Antibody Fv mutants against a bacterial 4Fe-4S ferredoxin-type domain-containing protein

Target sequence: MAHVDENNPKILIDLDKCTGCLNCQLICSFTYNEVFNPDLAKIRIIRTEDDGKAARFDEDCLQCSICADYCVYGALTRVEAP

Starting Fv: VH: QVQLVQSGAEVKKPGSSVKVSCKASGGSISDTATSWVRQAPGQGLEWMGWIHLKYDVENYAQKFQGRVIITADESSNTAYMELNSLKSEDTAVYYCAKEPPNPLYPYSLGLGRGFAIWGQGTMVTVSS VL: DIVLTQTPLSLPVSLGDQASISCRSSQSLVQSSGKTYLHWYLQKPGQSPKLLIYKVSNRASGVPDRFSGSGSGTDFTLKISRVEAEDLGVYFCSQLDQTLRITFGAGTKLELK

This is the structural model for those sequences.
């Protein structure tokens, strides 16, 4: 079911489409840190029990939306403004 | 090479606002963050904030949060800094500054290699 | 906010001297990425600042090799091997912190004796 995280309300999250490729974390880390280290990203894709996934944004996310631009599976998309 | 040209000097009264412009040529205002830095007469440099127009994000120094509004307009290739509720201690030269885009770091915000590009400065004088 | 303390505030020199300017930060500038965003600028009278050194030790384009930067953690140094008249002015260090905010040191004035 698609949802929005309070720390980045610009991004619609649909985990049913998420492959776990972590491209969103890599591009986020590079934008902020100039290195490809997923542990430094402001978005985290977390594997849960029963092969589930969760997605969370850190409180210090600047909401630049680059993570959605680099999610080719549609798991992260921009929320359209009214 | 990217060049930044700022609007002219201004004289303002306390309590008013000022909006300084910074027009880019030889490159896009949106490719890297644009910072605003001020310098009171005989004093050091003070960073006020930056905008990254392409990513639609900005960040402000805590001291200026709530008084400064930094914007940019891609169609005119111009960034702006508006400072509200002016006081005499806001008398300063206001600079815009940028890092040039670097093809080795194509997704970077453009903040990490320092400001190689500066506008000429805009003197804002606040006096009664 | 990270505070940068420059010493000395004024550095009188003769042309041809070696000059050394210190910048000390209130906390380590080594970010979680391993990078250190400590930069140096020169501002000559009546001019905009000019970038000299970025990320501790990298010379900006067009900066002569008599300028060098060094340091780590909280202690950083800008050295000028042979001061020329064009080098006179005020030197500022700056840093970009983990929250993407910038602070400057108060400046060091390099001036003739």
């Amino acid at each position: 079911m698609a949802h929005v995280d309070e720390n980045n309300p610009k991004i619609l999250i649909d985990l049913d489409k998420c492959t776990g490729c972590l491209n969103c974390q890599l591009i986020c880390s590079f934008t902020y840190n100039e290195v490809f280290n997923p542990d430094l990203a402001k978005i985290r894709i977390i594997r849960t029990e029963d092969d589930g996934k969760a997605a969370r944004f850190d409180e210090d996310c600047l909401q630049c939306s680059i993570c959605a631009d680099y999610c080719v599976y549609g798991a992260l998309t921009r929320v359209e403004a009214p | 090479q990217v060049q930044l040209v700022q609007s002219g000097a201004e004289v303002k009264k306390p309590g008013s606002s000022v909006k300084v412009s910074c027009k880019a040529s030889g490159g896009s205002i949106s490719d890297t963050a644009t910072s605003w830095v001020r310098q009171a007469p005989g004093q050091g440099l003070e960073w006020m904030g930056w905008i990254h127009l392409k990513y639609d994000v900005e960040n402000y120094a805590q001291k200026f949060q709530g008084r400064v509004i930094i914007t940019a307009d891609e169609s005119s290739n111009t960034a702006y800094m508006e400072l509200n509720s002016l006081k005499s201690e806001d008398t300063a030269v206001y600079y815009c500054a940028k890092e040039p885009p670097n093809p080795l770091y194509p997704y970077s915000l453009g903040l990490g290699r320092g400001f190689a590009i500066w506008g000429q400065g805009t003197m804002v004088t606040v006096s009664s | 906010d990270i505070v940068l303390t420059q010493t000395p505030l004024s550095l009188p020199v003769s042309l041809g001297d070696q000059a050394s300017i210190s910048c000390r930060s209130s906390q380590s500038l080594v970010q979680s990425s391993g990078k250190t965003y400590l930069h140096w600028y020169l501002q000559k009278p009546g001019q905009s600042p000019k970038l000299l050194i970025y990320k501790v030790s990298n010379r900006a384009s067009g900066v002569p090799d008599r300028f060098s930067g060094s340091g780590s953690g909280t202690d950083f140094t800008l050295k000028i091997s042979r001061v020329e008249a064009e080098d006179l002015g005020v030197y500022f260090c700056s840093q970009l912190d983990q929250t993407l905010r910038i602070t400057f040191g108060a400046g060091t004035k390099l001036e003739l004796k």

The site on this ferredoxin-type protein combines helical residues, including Ile27, Phe30, Thr31, Tyr32, Asn33, Ile66 and Tyr70, with loop residues such as Lys10, Glu34, Leu62 and Cys64. Initially, CDR-H3 lies around Phe30, CDR-H2 covers Leu62 through Ile66, and the light chain meets Tyr32 through Glu34. Antibody residues are labeled VH or VL, unlabeled residues are the target's, and numbering is sequential along each chain. All structures are models, so every binding effect is predicted rather than measured.

1. Alanine in place of VH Tyr105, proline in place of VL Ser33 and methionine in place of VL Tyr37 are together computed to be unfavorable against the starting Fv. No reliable pose emerges. The mutations remove a ring lying against Phe30 and Glu34 and a hydroxyl bonded to Glu34 and the Asn33 backbone, either of which may matter.

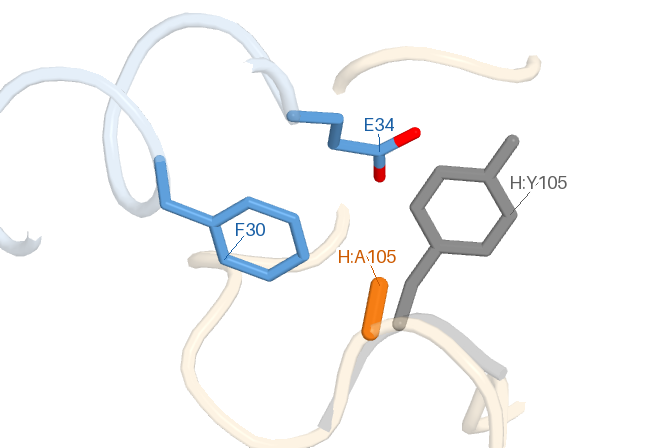
Alanine in place of VH Tyr105 near Phe30 and Glu34, with the old side chain gray, the new one orange and target residues blue. Each close-up shows one of several predicted models, with close polar atoms joined by dashes; a bond that most other predictions lack is treated as absent in the text.

2. With tyrosine in place of VH Gly112, predicted binding is improved, and this mutant becomes the running best. Glycine only grazes Glu34, whereas tyrosine rests against Tyr32 and Glu34 and hydrogen-bonds to the Tyr32 backbone. Filling this space apparently outweighs the loss of contacts from VH Trp50 to Leu62 and VH Tyr107 to Thr31.

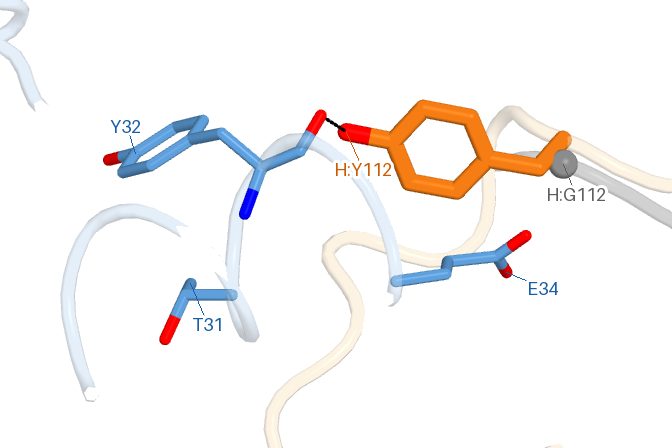
Tyrosine in place of VH Gly112, with Thr31, Tyr32 and Glu34.

3. A mutant with valine in place of VH Asn59, glutamate in place of VH Pro103, histidine in place of VL Ser33 and phenylalanine in place of VL Leu100 is superior by the score, and all four are kept. VL His33 lies more closely against Asn33 and Leu40, while VL Phe100 reaches Leu62 as well as Tyr32. The rings may offset a lost salt bridge between VL Lys55 and Glu34, though neither is tested alone.

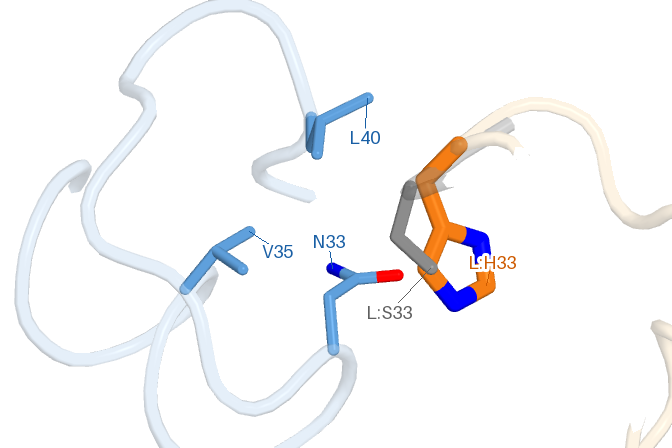
Histidine in place of VL Ser33, with Asn33, Val35 and Leu40.

4. Serine in place of VH Asn102, glycine in place of VH Leu104 and leucine in place of VL Phe100 reduce predicted binding. The leucine keeps Tyr32 but misses Leu62, and VH Ser108 loses its hydrogen bond to Glu34. Glycine may also loosen CDR-H3.

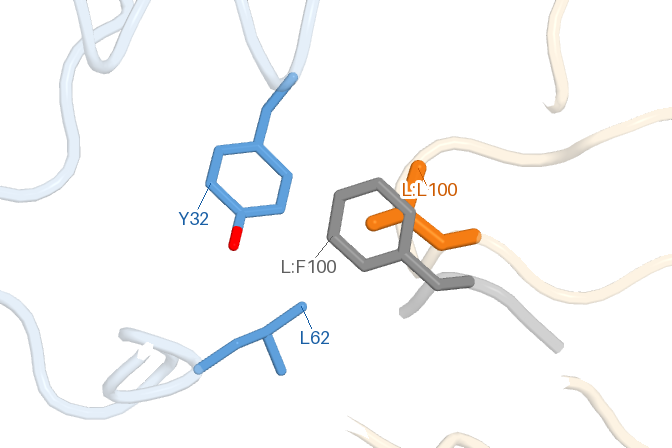
Leucine in place of VL Phe100, with Tyr32 and Leu62.

5. Serine in place of VH Asn102, alone, leaves predicted binding essentially unchanged and is not kept. Neither residue steadily touches the target, which points to the other two mutations as the source of the loss in mutant 4.

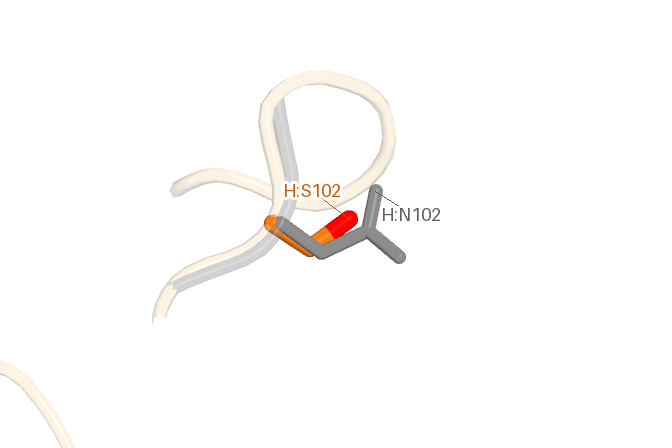
Serine in place of VH Asn102, with no target residue close enough to draw.

6. Threonine in place of VH Leu109, phenylalanine in place of VL His33 and tyrosine in place of VL Lys35 are computed to be strongly unfavorable. The Fv cannot be placed with confidence. Shortening the leucine that covers Tyr32, or crowding the region around Asn33, could be responsible.

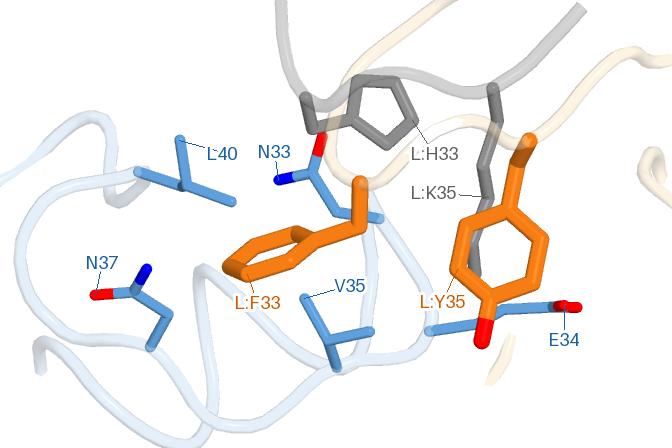
Phenylalanine in place of VL His33 and tyrosine in place of VL Lys35, near Asn33, Val35 and Leu40.

7. With glutamate in place of VH Tyr105, glycine in place of VH Tyr112 and aspartate in place of VL His33, predicted binding is greatly reduced. There is no dependable pose to inspect, but three contacting rings are removed, and the added acids may repel Glu34.

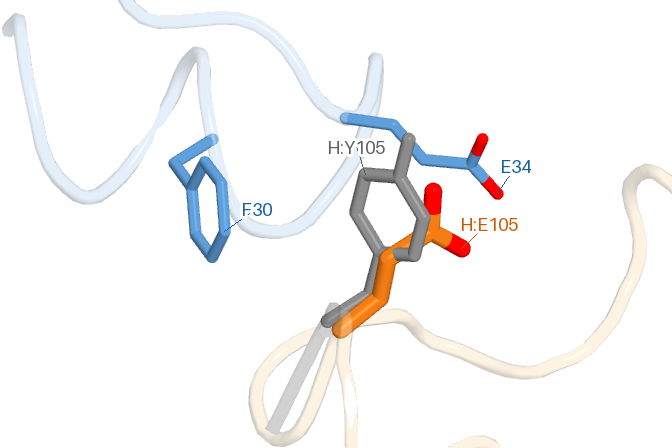
Glutamate in place of VH Tyr105, with Phe30 and Glu34.

8. Glutamate in place of VH Pro100 is inferior to the running best by the score. Neither residue has a lasting target contact, so the effect seems indirect. Proline may shape CDR-H3, since VH Tyr107 slips off Thr31 without it.

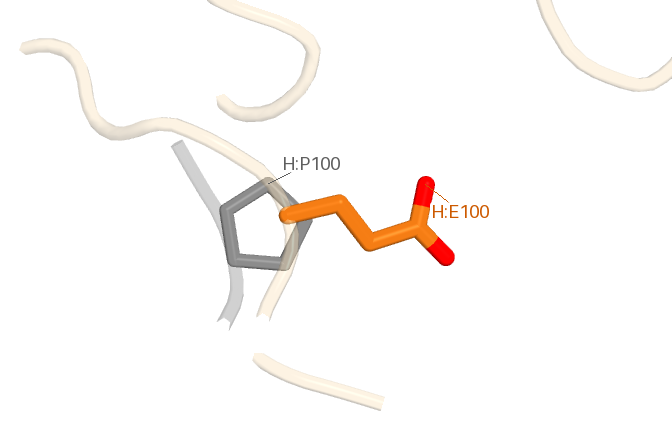
Glutamate in place of VH Pro100, with no target residue close enough to draw.

9. Phenylalanine in place of both VH Tyr105 and VH Tyr107, tyrosine in place of VL His33 and leucine in place of VL Phe100 are computed to be unfavorable. Lacking a hydroxyl, VH Phe107 loses the hydrogen bond to Tyr70, and it leaves Thr31 and Ile66 for Phe36. VL Leu100 again misses Leu62. A new hydrogen bond from VL Tyr33 to Asn37 apparently does not compensate.

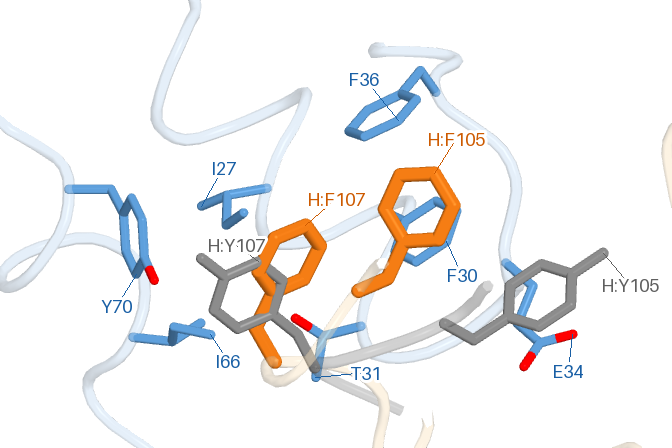
Phenylalanine in place of VH Tyr105 and VH Tyr107, near Ile27, Phe30, Glu34 and Tyr70.

10. Proline in place of VH Ala33, phenylalanine in place of VH Tyr112 and serine in place of VL Gln98 improve predicted binding, and all join the running best. VH Phe112 trades the hydrogen bond to Tyr32 for packing against it, while VH Tyr107 and VH Leu109 gain backbone hydrogen bonds with Thr31. The other two mutations make no steady contact but could help position the loops.

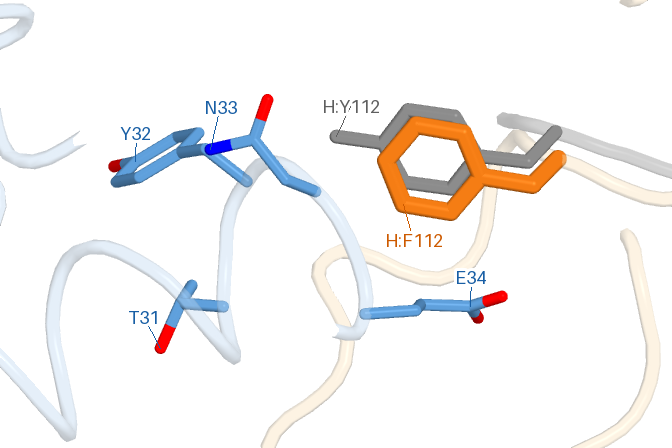
Phenylalanine in place of VH Tyr112, with Thr31 through Glu34.

11. A mutant carrying proline in place of VH Phe112, histidine in place of VL Gln31, aspartate in place of VL His33 and leucine in place of VL Phe100 is far inferior by the score. VH Pro112 gives up Tyr32 and only brushes Glu34, and VL Asp33 scarcely meets Asn33. These losses are plausible causes, since VL Leu100 here retains both Tyr32 and Leu62.

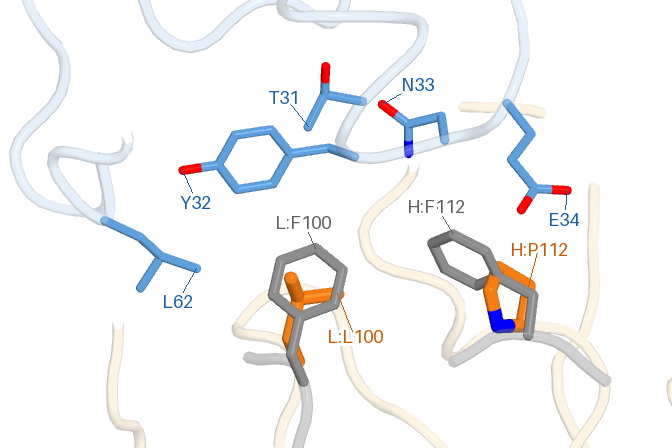
Leucine in place of VL Phe100 and proline in place of VH Phe112, near Tyr32, Glu34 and Leu62.

12. Tryptophan in place of VH Val57 sharply reduces predicted binding. The indole adds Ile66 to valine's contacts with Leu62 and Cys64, but the pose shifts. VH Tyr55 leaves Thr31 and Cys64, and the salt bridge from VH Asp56 to Lys10 breaks, suggesting that the ring is too large.

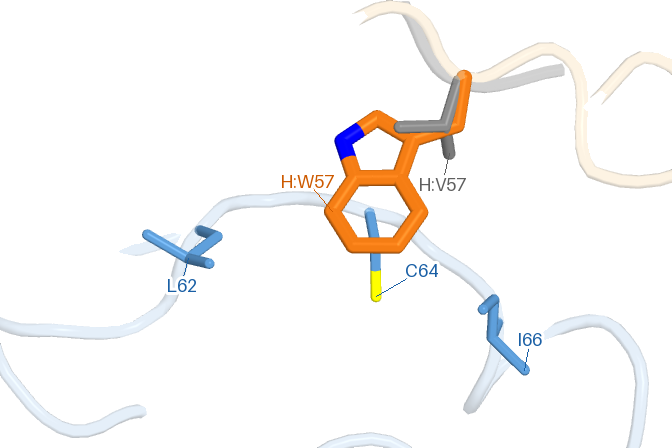
Tryptophan in place of VH Val57, with Leu62, Cys64 and Ile66 and the old binder laid onto the new pose.

13. With isoleucine in place of VH Val57, methionine in place of VH Leu109 and leucine in place of VH Phe112, predicted binding is about unchanged, and the running best stands. The first two preserve their predecessors' contacts, while VH Leu112 keeps Glu34 and exchanges Tyr32 for Asn33. Nonpolar replacements of similar size appear to be tolerated.

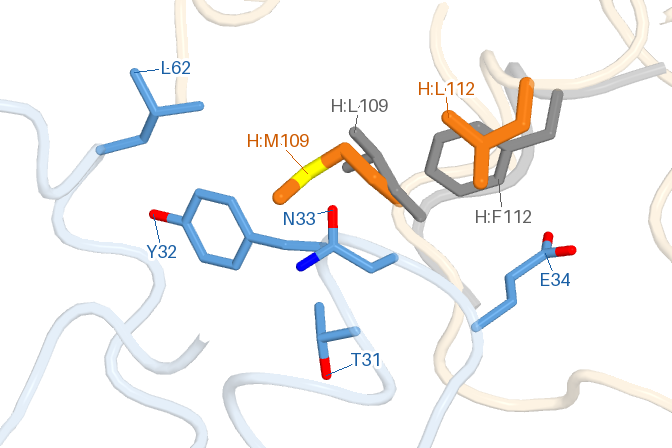
Leucine in place of VH Phe112 and methionine in place of VH Leu109, near Thr31 through Glu34.

14. Threonine in place of VH Tyr55, asparagine in place of VH Tyr105, serine in place of VH Leu109 and isoleucine in place of VL Tyr37 are computed to be highly unfavorable. The pose is unresolved. Small polar residues probably cannot replace the broad coverage of Phe30, Thr31, Tyr32, Cys64 and Ile66.

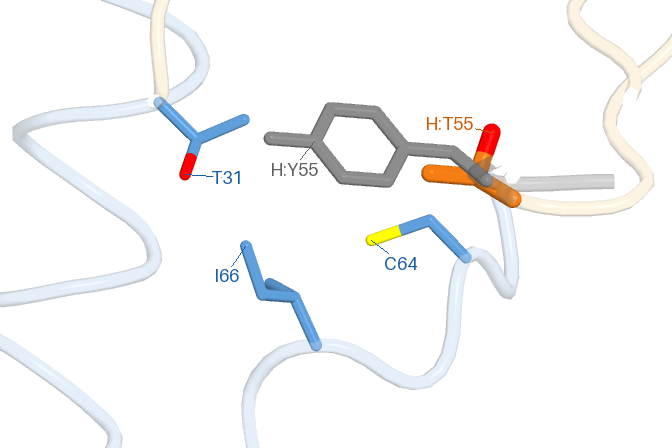
Threonine in place of VH Tyr55, with Thr31, Cys64 and Ile66.

15. Arginine in place of VH Pro106, with tyrosine in place of both VH Leu109 and VH Phe112, is far inferior by the score. The contacts do not explain this: VH Tyr109 adds Leu62 and Cys64, and VH Tyr112, accepted earlier, bonds to the target backbone. Crowding or the loss of proline's rigidity may contribute.

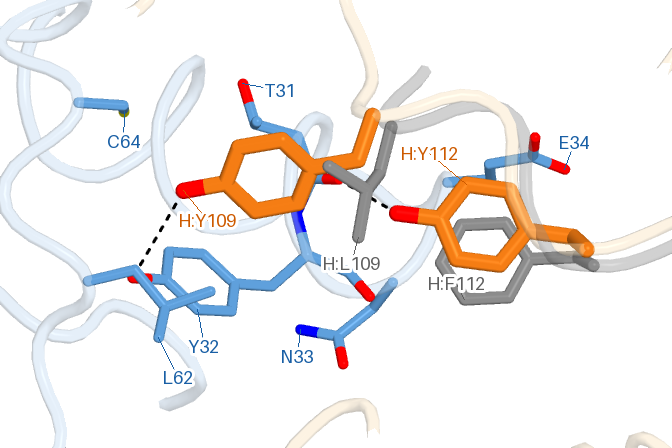
Tyrosine in place of VH Leu109 and VH Phe112, near Thr31, Tyr32, Glu34 and Leu62.

16. With aspartate in place of VH Tyr55, predicted binding is greatly reduced. Aspartate keeps Ile66 and gains a main-chain hydrogen bond with Ser65, but loses Thr31 and Cys64. A short, charged side chain seems poorly suited to this largely nonpolar patch.

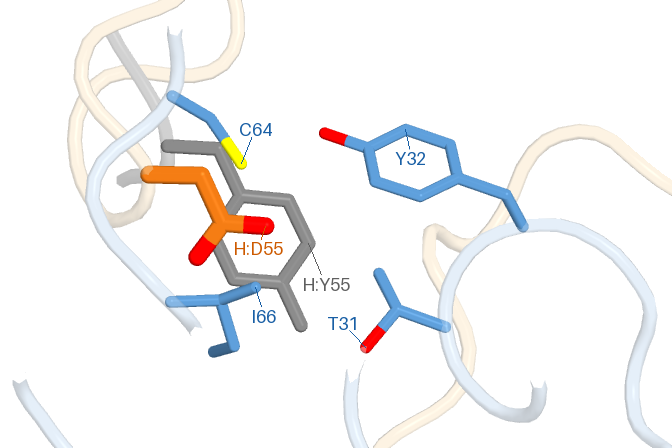
Aspartate in place of VH Tyr55, with Thr31, Tyr32, Cys64 and Ile66.

17. Isoleucine in place of VH Val57 is computed to be roughly neutral and is not kept. It meets Leu62 and Cys64 as valine does, so the position seems to have room for an extra carbon, though not for an indole.

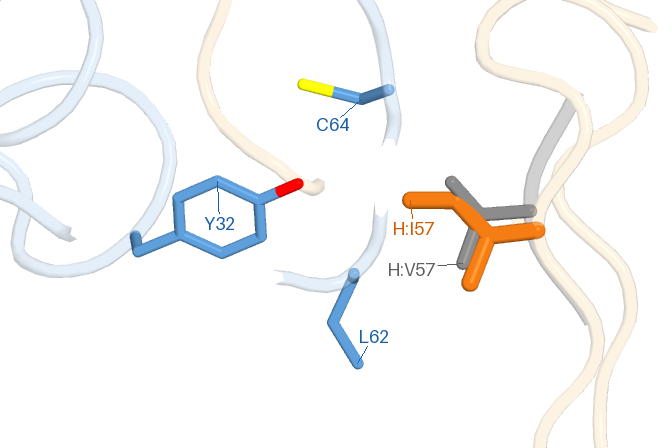
Isoleucine in place of VH Val57, with Tyr32, Leu62 and Cys64.

The overall best is mutant 10, which carries VH Pro33, VH Val59, VH Glu103, VH Phe112, VL His33, VL Ser98 and VL Phe100. It is far superior to the start by the score, and its interface is predicted with moderate confidence.

Final Fv: VH: QVQLVQSGAEVKKPGSSVKVSCKASGGSISDTPTSWVRQAPGQGLEWMGWIHLKYDVEVYAQKFQGRVIITADESSNTAYMELNSLKSEDTAVYYCAKEPPNELYPYSLGLFRGFAIWGQGTMVTVSS VL: DIVLTQTPLSLPVSLGDQASISCRSSQSLVQSHGKTYLHWYLQKPGQSPKLLIYKVSNRASGVPDRFSGSGSGTDFTLKISRVEAEDLGVYFCSQLDSTFRITFGAGTKLELK

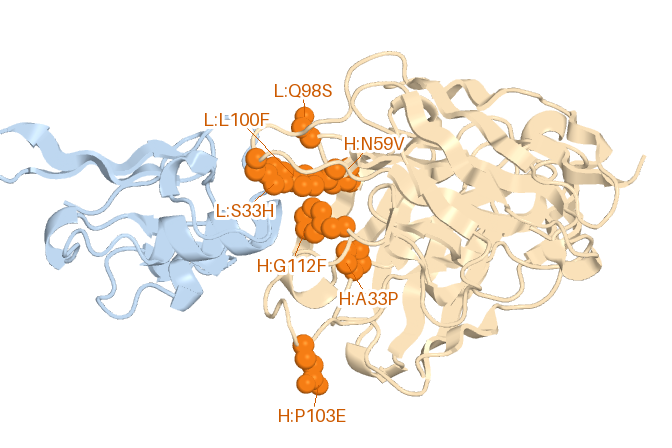
The final complex, with the target pale blue, the binder pale orange and side chains that differ from the start as orange spheres.

The predictions favor a binder that covers Phe30 through Glu34 with sizable, mostly nonpolar side chains. The clearest gain comes from filling VH position 112, where tyrosine improves on glycine and phenylalanine or leucine serves in combination with other mutations. VH Tyr105 covers Phe30, VH Tyr107 spans Ile27 and Phe30 and bonds to Tyr70, and leucine or methionine at VH position 109 lies on Thr31 and Tyr32. VL His33 beside Asn33 and VL Phe100 across Tyr32 and Leu62 also appear useful, although that evidence comes only from combined mutations.

Around Leu62, Cys64 and Ile66, the models prefer tyrosine at VH position 55 and compact valine or isoleucine at VH position 57. Polar partners complete the interface, with VH Asp56 pairing with Lys10 and both VH Ser108 and VH Arg113 engaging Glu34. The predictions disfavor small or acidic replacements for the contacting rings, tryptophan at VH position 57, and glutamate in place of VH Pro100, even though that proline has no steady contact with the target.